# Reading a Nanobody Interface on an ArsR Regulator

Our story began at a loop proline, with leucine, tryptophan and tyrosine side chains from a nanobody gathered around it. That proline belonged to the target, an ArsR DNA-binding transcription regulator from Corynebacterium.

Here was the target: MTSRDAHAQDDQVHGHGSAQDAPAQLCALSDDWSETFRLLGDPTRLRLLTLLHYEGPGTLSMSELADRAGVKTATASAALRLLTTAGIVTATRDGRMMRYALTDERVHRLLHHLGGTHAH

And here was the starting nanobody: QVQLQESGGGLVQPGGSLRLSCAASGFTSNIPLQSWVRQAPGEGREWVSSIFARSGSTYYADSVKGRFTIARDNVKNTLYLLMDSLKSDDTAVYYCARYDKTASGQIEAYWGQGTQVTVSS

Computed backbone of the complex, before any changes:
Amino acid sequence: MTSRDAHAQDDQVHGHGSAQDAPAQLCALSDDWSETFRLLGDPTRLRLLTLLHYEGPGTLSMSELADRAGVKTATASAALRLLTTAGIVTATRDGRMMRYALTDERVHRLLHHLGGTHAH
Amino acid sequence: QVQLQESGGGLVQPGGSLRLSCAASGFTSNIPLQSWVRQAPGEGREWVSSIFARSGSTYYADSVKGRFTIARDNVKNTLYLLMDSLKSDDTAVYYCARYDKTASGQIEAYWGQGTQVTVSS
């Protein structure tokens, strides 16, 4: 082992660049999450995301999501389009039926942290 | 274009083990999510397991937790599902799904044809 790892690792405090860069990095992180929270802050969108998290990716259709969320199909469709455009949700084709998946890991992890569970 | 092919299914006794494979053909560089889903006759699709590329974190349905393991081999471009302690309730067609991020930033979903797993005493 020819490693300078002890010296390099001691020099790598938290590995995020210098301490003078931390406030700017925190502001950029805040801005990024602000947009995500704006998308999640709608009752219908959050309800649909919670259902997708619970049932797992590639299982629920539009009509199933609307039924379980207690909203009209048009309402679910508009919400899902917004989430899909934002890259949080993905539609997948199953024959003639479209099914939906929560594909954004950050949102998935947030829902899991908030006490969200998976079916079965 | 991406094509997925599952293999490794078959007939097994309760308590047995199987290893499912999902080999991908076609080139893609960004795959945020890969998953396994199953469907028993006359039933809806049931999610089984997922693996996220960013963290490598794995997630399992409660019904398979502790018995099934999802894994990937990026060199072989293959997704695996290691199934232990199989039960009759695990009888289903198993599908792999792959969610690829295109150059435009959109995510496209790809599905395999499925492989049959039958657990019978």
């Amino acid at each position: 082992m020819t490693s300078r790892d002890a010296h390099a690792q001691d020099d790598q405090v938290h590995g995020h660049g210098s301490a003078q860069d931390a406030p700017a990095q925190l502001c950029a992180l805040s801005d990024d999450w602000s947009e995500t929270f704006r998308l999640l802050g709608d009752p219908t969108r959050l309800r649909l995301l919670t259902l997708l998290h619970y049932e797992g990716p590639g299982t629920l259709s539009m009509s199933e999501l609307a039924d379980r969320a207690g909203v009209k199909t048009a309402t679910a469709s508009a919400a899902l389009r917004l989430l899909t455009t934002a890259g949080i949700v993905t539609a997948t084709r199953d024959g003639r039926m479209m099914r939906y998946a929560l594909t954004d890991e950050r949102v998935h992890r947030l829902l899991h942290h908030l006490g969200g569970t998976h079916a079965h | 274009q991406v094509q997925l092919q599952e293999s490794g299914g078959g007939l097994v006794q309760p308590g047995g083990s199987l290893r499912l494979s999902c080999a991908a053909s076609g080139f893609t560089s960004n795959i945020p999510l890969q998953s396994w889903v199953r469907q028993a006759p006359g039933e809806g699709r049931e999610w089984v397991s997922s693996i996220f590329a960013r963290s490598g974190s794995t997630y399992y349905a409660d019904s398979v937790k502790g018995r099934f393991t999802i894994a990937r081999d990026n060199v072989k471009n293959t997704l695996y599902l290691l199934m232990d302690s199989l039960k009759s309730d695990d009888t289903a067609v198993y599908y792999c799904a792959r969610y690829d991020k295109t150059a435009s930033g959109q995510i496209e979903a790809y599905w395999g044809q499925g492989t049959q797993v039958t657990v019978s005493s």

Every structure was predicted, and every verdict on binding was computed from those structures rather than measured. Each round compared a variant with the best design so far, which I'll call the reference. Residues were numbered sequentially along each chain, with no antibody scheme.

## Round 1: F52->W

Adding F52->W to the binder was predicted to make binding tighter. In CDR2, phenylalanine had rested against the target's helical E105 and H108. Tryptophan kept both and reached the neighbouring loop residues T103 and D104, so its broader ring probably covered this patch better. This variant became the reference.

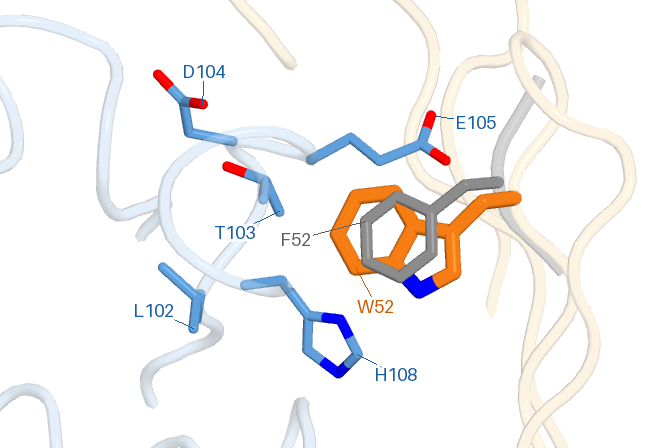
F52->W beside target T103, D104, E105 and H108, with the old side chain gray, the new one orange and target residues blue. Here and below, any dashes link polar atoms that lie close in one sampled model; only those that persist from model to model count as bonds in the text.

## Round 2: W52->T/A109->L

With W52->T/A109->L, the binder was expected to hold the target far less avidly. Binder W52 had covered target T103 through E105 and H108, while A109 in CDR3 had touched target T92. The variant could not be placed reliably. Losing the ring was a plausible cause, but the bulkier leucine might have contributed.

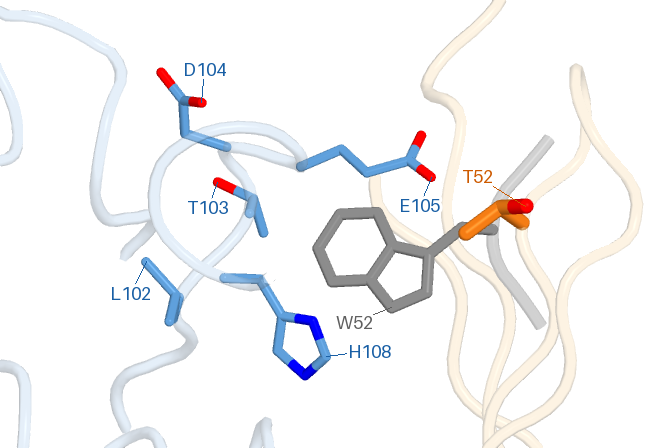
W52->T near target T103, E105 and H108, with the variant laid onto the earlier pose.

## Round 3: S55->G

Next came S55->G, and modelled binding dropped steeply. This CDR2 serine had hydrogen-bonded to target E105, and with glycine no convincing arrangement emerged. Glycine has no hydroxyl and loosens the backbone, and either effect could have unsettled the loop.

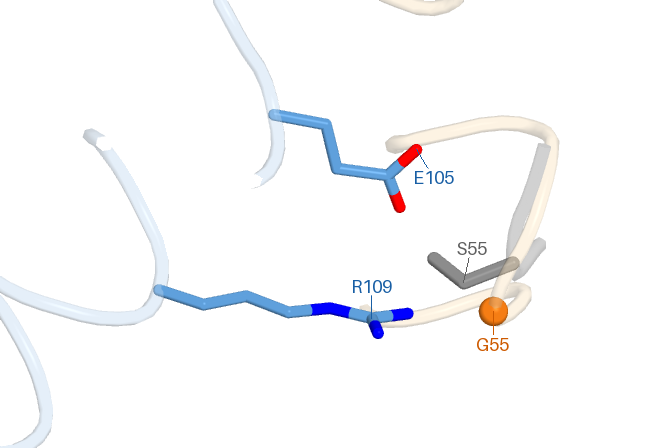
S55->G near target E105 and R109.

## Round 4: I107->W

The short version for I107->W was likely much worse binding. The CDR3 isoleucine had leaned on T90 in a target strand. Tryptophan kept that contact and added target G87 and T103, but binder L33 lost its hold on target P57, our opening proline. Perhaps the bulky ring gained its contacts by disturbing the fit nearby.

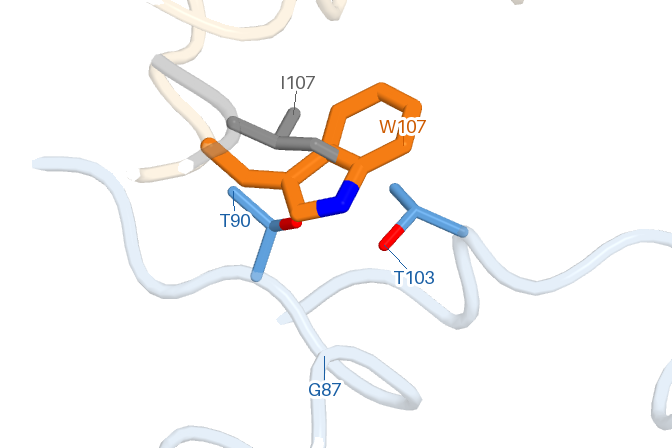
I107->W beside target G87, T90 and T103.

## Round 5: S55->N

Set against S55->N, the reference remained by far the better predicted binder. Asparagine can donate hydrogen bonds too, yet this variant found no dependable pose. Taken with the glycine result, that suggested the spot beside target E105 suited serine's particular combination of a hydroxyl and a short reach.

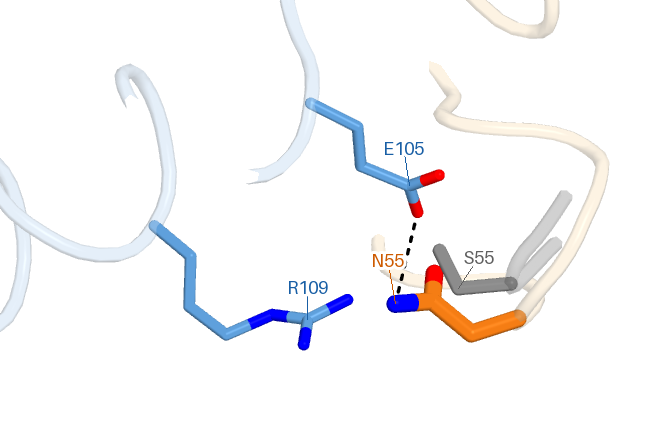
S55->N near target E105 and R109.

## Round 6: Y99->F

Putting Y99->F into the binder made essentially no difference to computed binding. Either ring at this CDR3 position lay against target P57, A101 and T103, so the hydroxyl seemed dispensable. The reference kept its tyrosine.

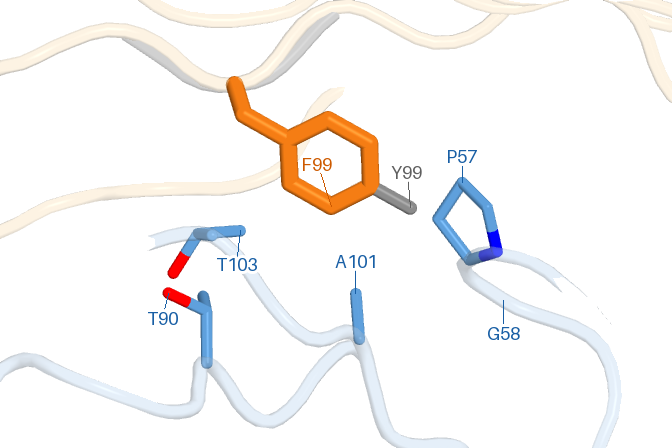
Y99->F among target P57, A101 and T103.

## Round 7: S50->Y/D100->S

With S50->Y/D100->S, the binder looked likely to grip the target more avidly. Serine 50 in CDR2 had only grazed target P57, whereas tyrosine settled against P57 and H108 and hydrogen-bonded to that histidine. Position 100 in CDR3 made no lasting contact before or after.

Nearby, binder W47 traded target P57 for E55, while binder E46 and Y59 lost target H120 and H118, respectively. It was tempting to credit the tyrosine, but the substitutions arrived together, and removing a negative charge might also have mattered. Both were carried forward.

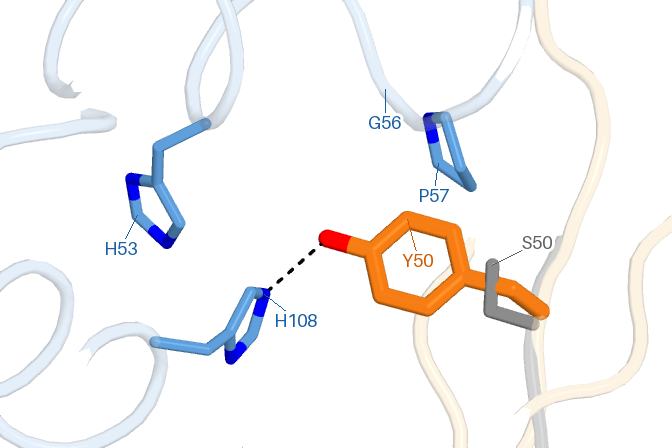
S50->Y beside target G56, P57 and H108.

## Round 8: P32->V

P32->V was tried, and binding rose, according to the model. The CDR1 proline had made no persistent contact. Valine merely brushed target T103, and its neighbour L33 stopped resting on that threonine. These contacts did not explain the gain, though replacing proline may have relaxed the loop. V32 joined the reference.

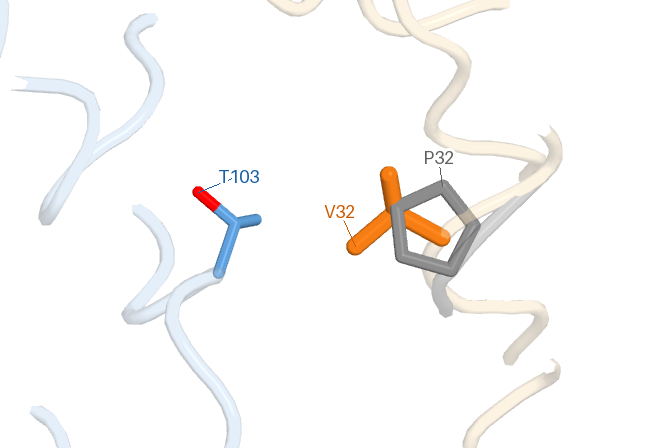
P32->V near target T103.

## Round 9: W52->R/S57->T

In brief, W52->R/S57->T probably meant far poorer binding. Arginine still lay along target E105 and H108 and hydrogen-bonded to the T103 backbone, but it lost D104. Also in CDR2, position 57 gave up its faint touch on target E105, and binder S55 lost its hydrogen bond to that glutamate.

You might have expected arginine to suit such an acidic patch, but no salt bridge appeared. Either substitution could have disturbed the loop.

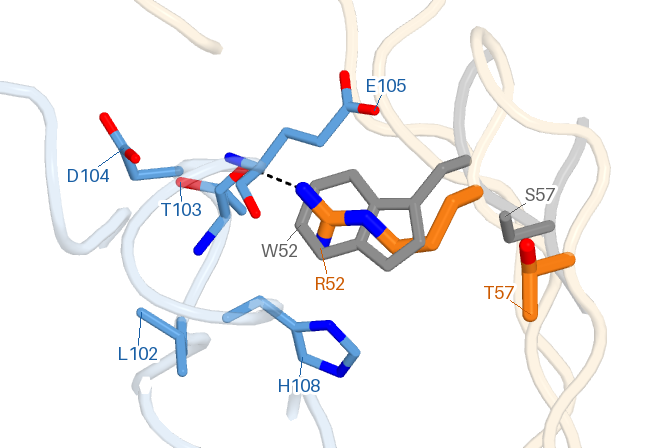
W52->R/S57->T beside target T103, D104, E105 and H108.

## Round 10: Y50->I

Faced with Y50->I, the reference stayed the better binder in the prediction. Isoleucine still met target P57 and H108 but could not form the hydrogen bond, and binder L33 shifted from target P57 to T103. A branched, wholly nonpolar side chain may have fitted poorly beside the histidine.

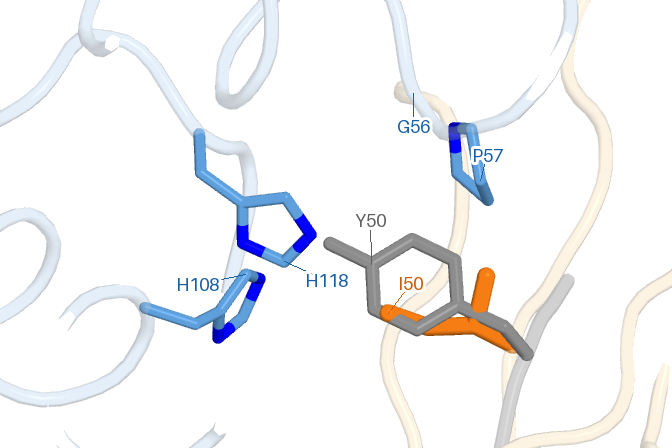
Y50->I beside target P57 and H108.

## Round 11: Y50->L/W52->L

Adding Y50->L/W52->L was predicted to weaken binding severely. Both aromatic rings had pressed against target H108, and with leucines no trustworthy complex formed. Hydrophobicity alone apparently could not replace them, although I couldn't separate the two effects.

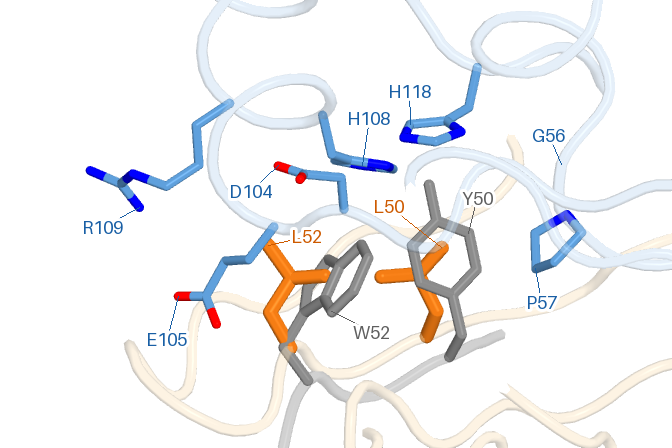
Y50->L/W52->L near target P57, D104, E105 and H108.

## Round 12: Y50->Q

With Y50->Q, the binder was expected to hold the target much as before. Glutamine preserved the contact with target P57 and the hydrogen bond to H108, while binder W47 moved from target E55 back to P57. A ring therefore seemed optional here, but Y50 stayed in the reference.

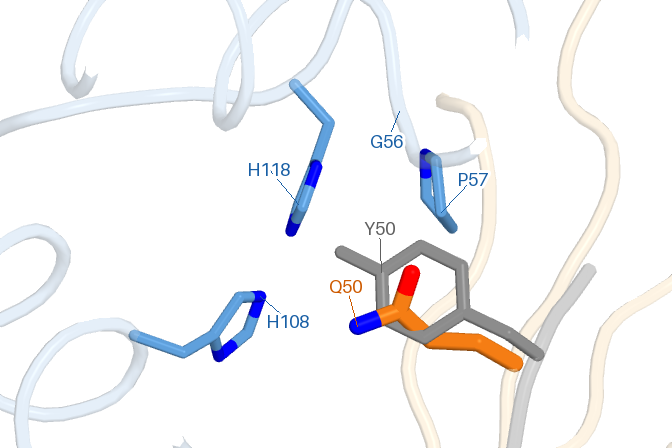
Y50->Q beside target P57 and H108.

## Round 13: W52->H/S55->K

Then came W52->H/S55->K, and computed binding fell sharply. Histidine offered a smaller ring than tryptophan, and lysine replaced the short hydrogen-bond partner of target E105 with a long, charged chain. Opposite charges were evidently not enough, but without a credible pose I couldn't apportion the loss.

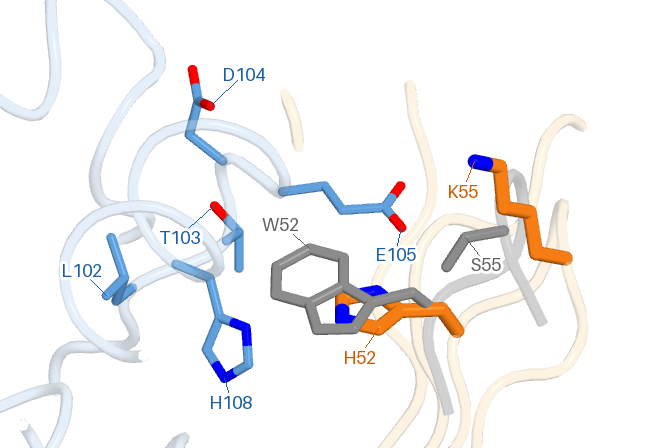
W52->H/S55->K near target D104, E105 and H108.

## Round 14: I31->V/Y50->S

The verdict on I31->V/Y50->S was likely no change, so the reference stood. Position 31 in CDR1 had no stable contact either way. Serine 50 lost target H108 and only skimmed P57, but binder E46, W47 and Y59 regained target H120, P57 and H118, respectively, as W47 left E55.

Those returning contacts may have compensated. The result cautioned against crediting round 7 to tyrosine alone, or blaming round 10 solely on a missing hydrogen bond.

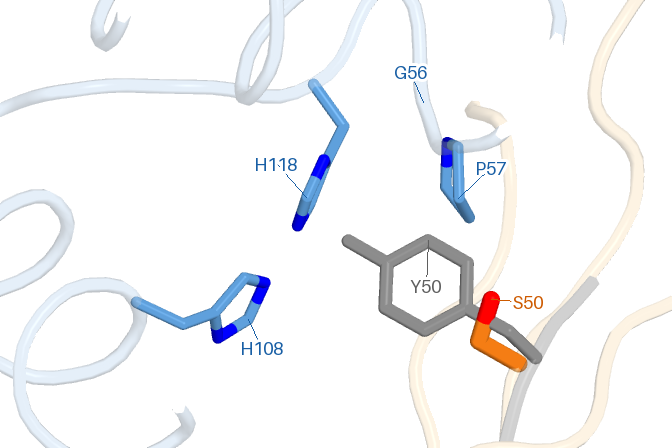
Y50->S near target P57, H108 and H118.

## Round 15: W52->S

Compared with W52->S, the reference was much the stronger predicted binder. Serine offered little of the surface that tryptophan had spread over target T103, D104, E105 and H108, and no reliable placement emerged. This time the substitution stood alone, so the loss could be traced to position 52.

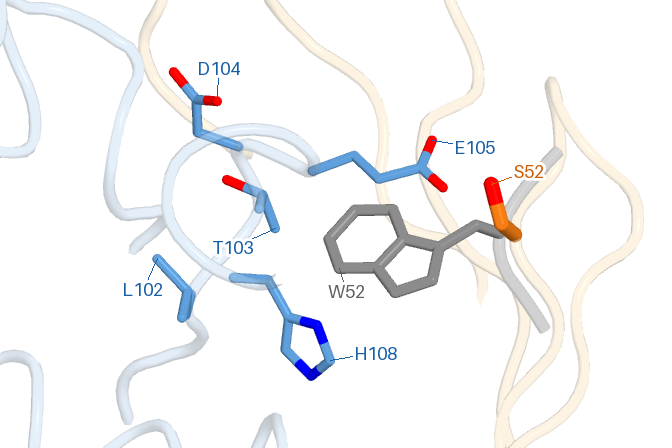
W52->S near target T103, E105 and H108, with the variant overlaid on the earlier pose.

## What this target wanted

The best design was the round 8 variant, carrying P32->V/S50->Y/F52->W/D100->S. It had a confidently modelled interface and was predicted to bind far better than the start.

Its sequence was: QVQLQESGGGLVQPGGSLRLSCAASGFTSNIVLQSWVRQAPGEGREWVSYIWARSGSTYYADSVKGRFTIARDNVKNTLYLLMDSLKSDDTAVYYCARYSKTASGQIEAYWGQGTQVTVSS

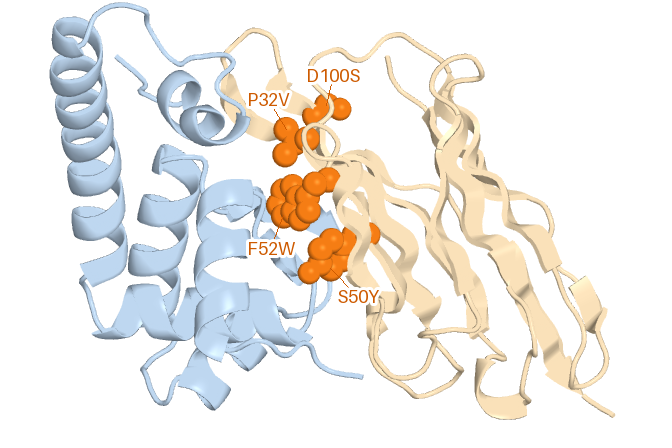
The final complex, with the target pale blue, the binder pale orange and side chains that differ from the start as orange spheres.

Above all, the predictions favored a broad aromatic at binder position 52, covering target T103 through E105 and H108, with serine at 55 hydrogen-bonding to E105. Position 50, facing target P57 and H108, accepted tyrosine, glutamine or serine more readily than isoleucine. Position 99 took either tyrosine or phenylalanine, and valine was preferred to proline at 32.

Around that core, binder L33 met target P57, and binder Y59 met target H108 and H112. The framework supplied a salt bridge from R45 to target D94, packing from W47 on target E55 and G56, and a hydrogen bond from W111 to target T92, though none of these positions was varied.

The predictions argued against shrinking W52, replacing S55, enlarging I107 to tryptophan, or counting on positive charge to substitute for a close fit at the acidic patch.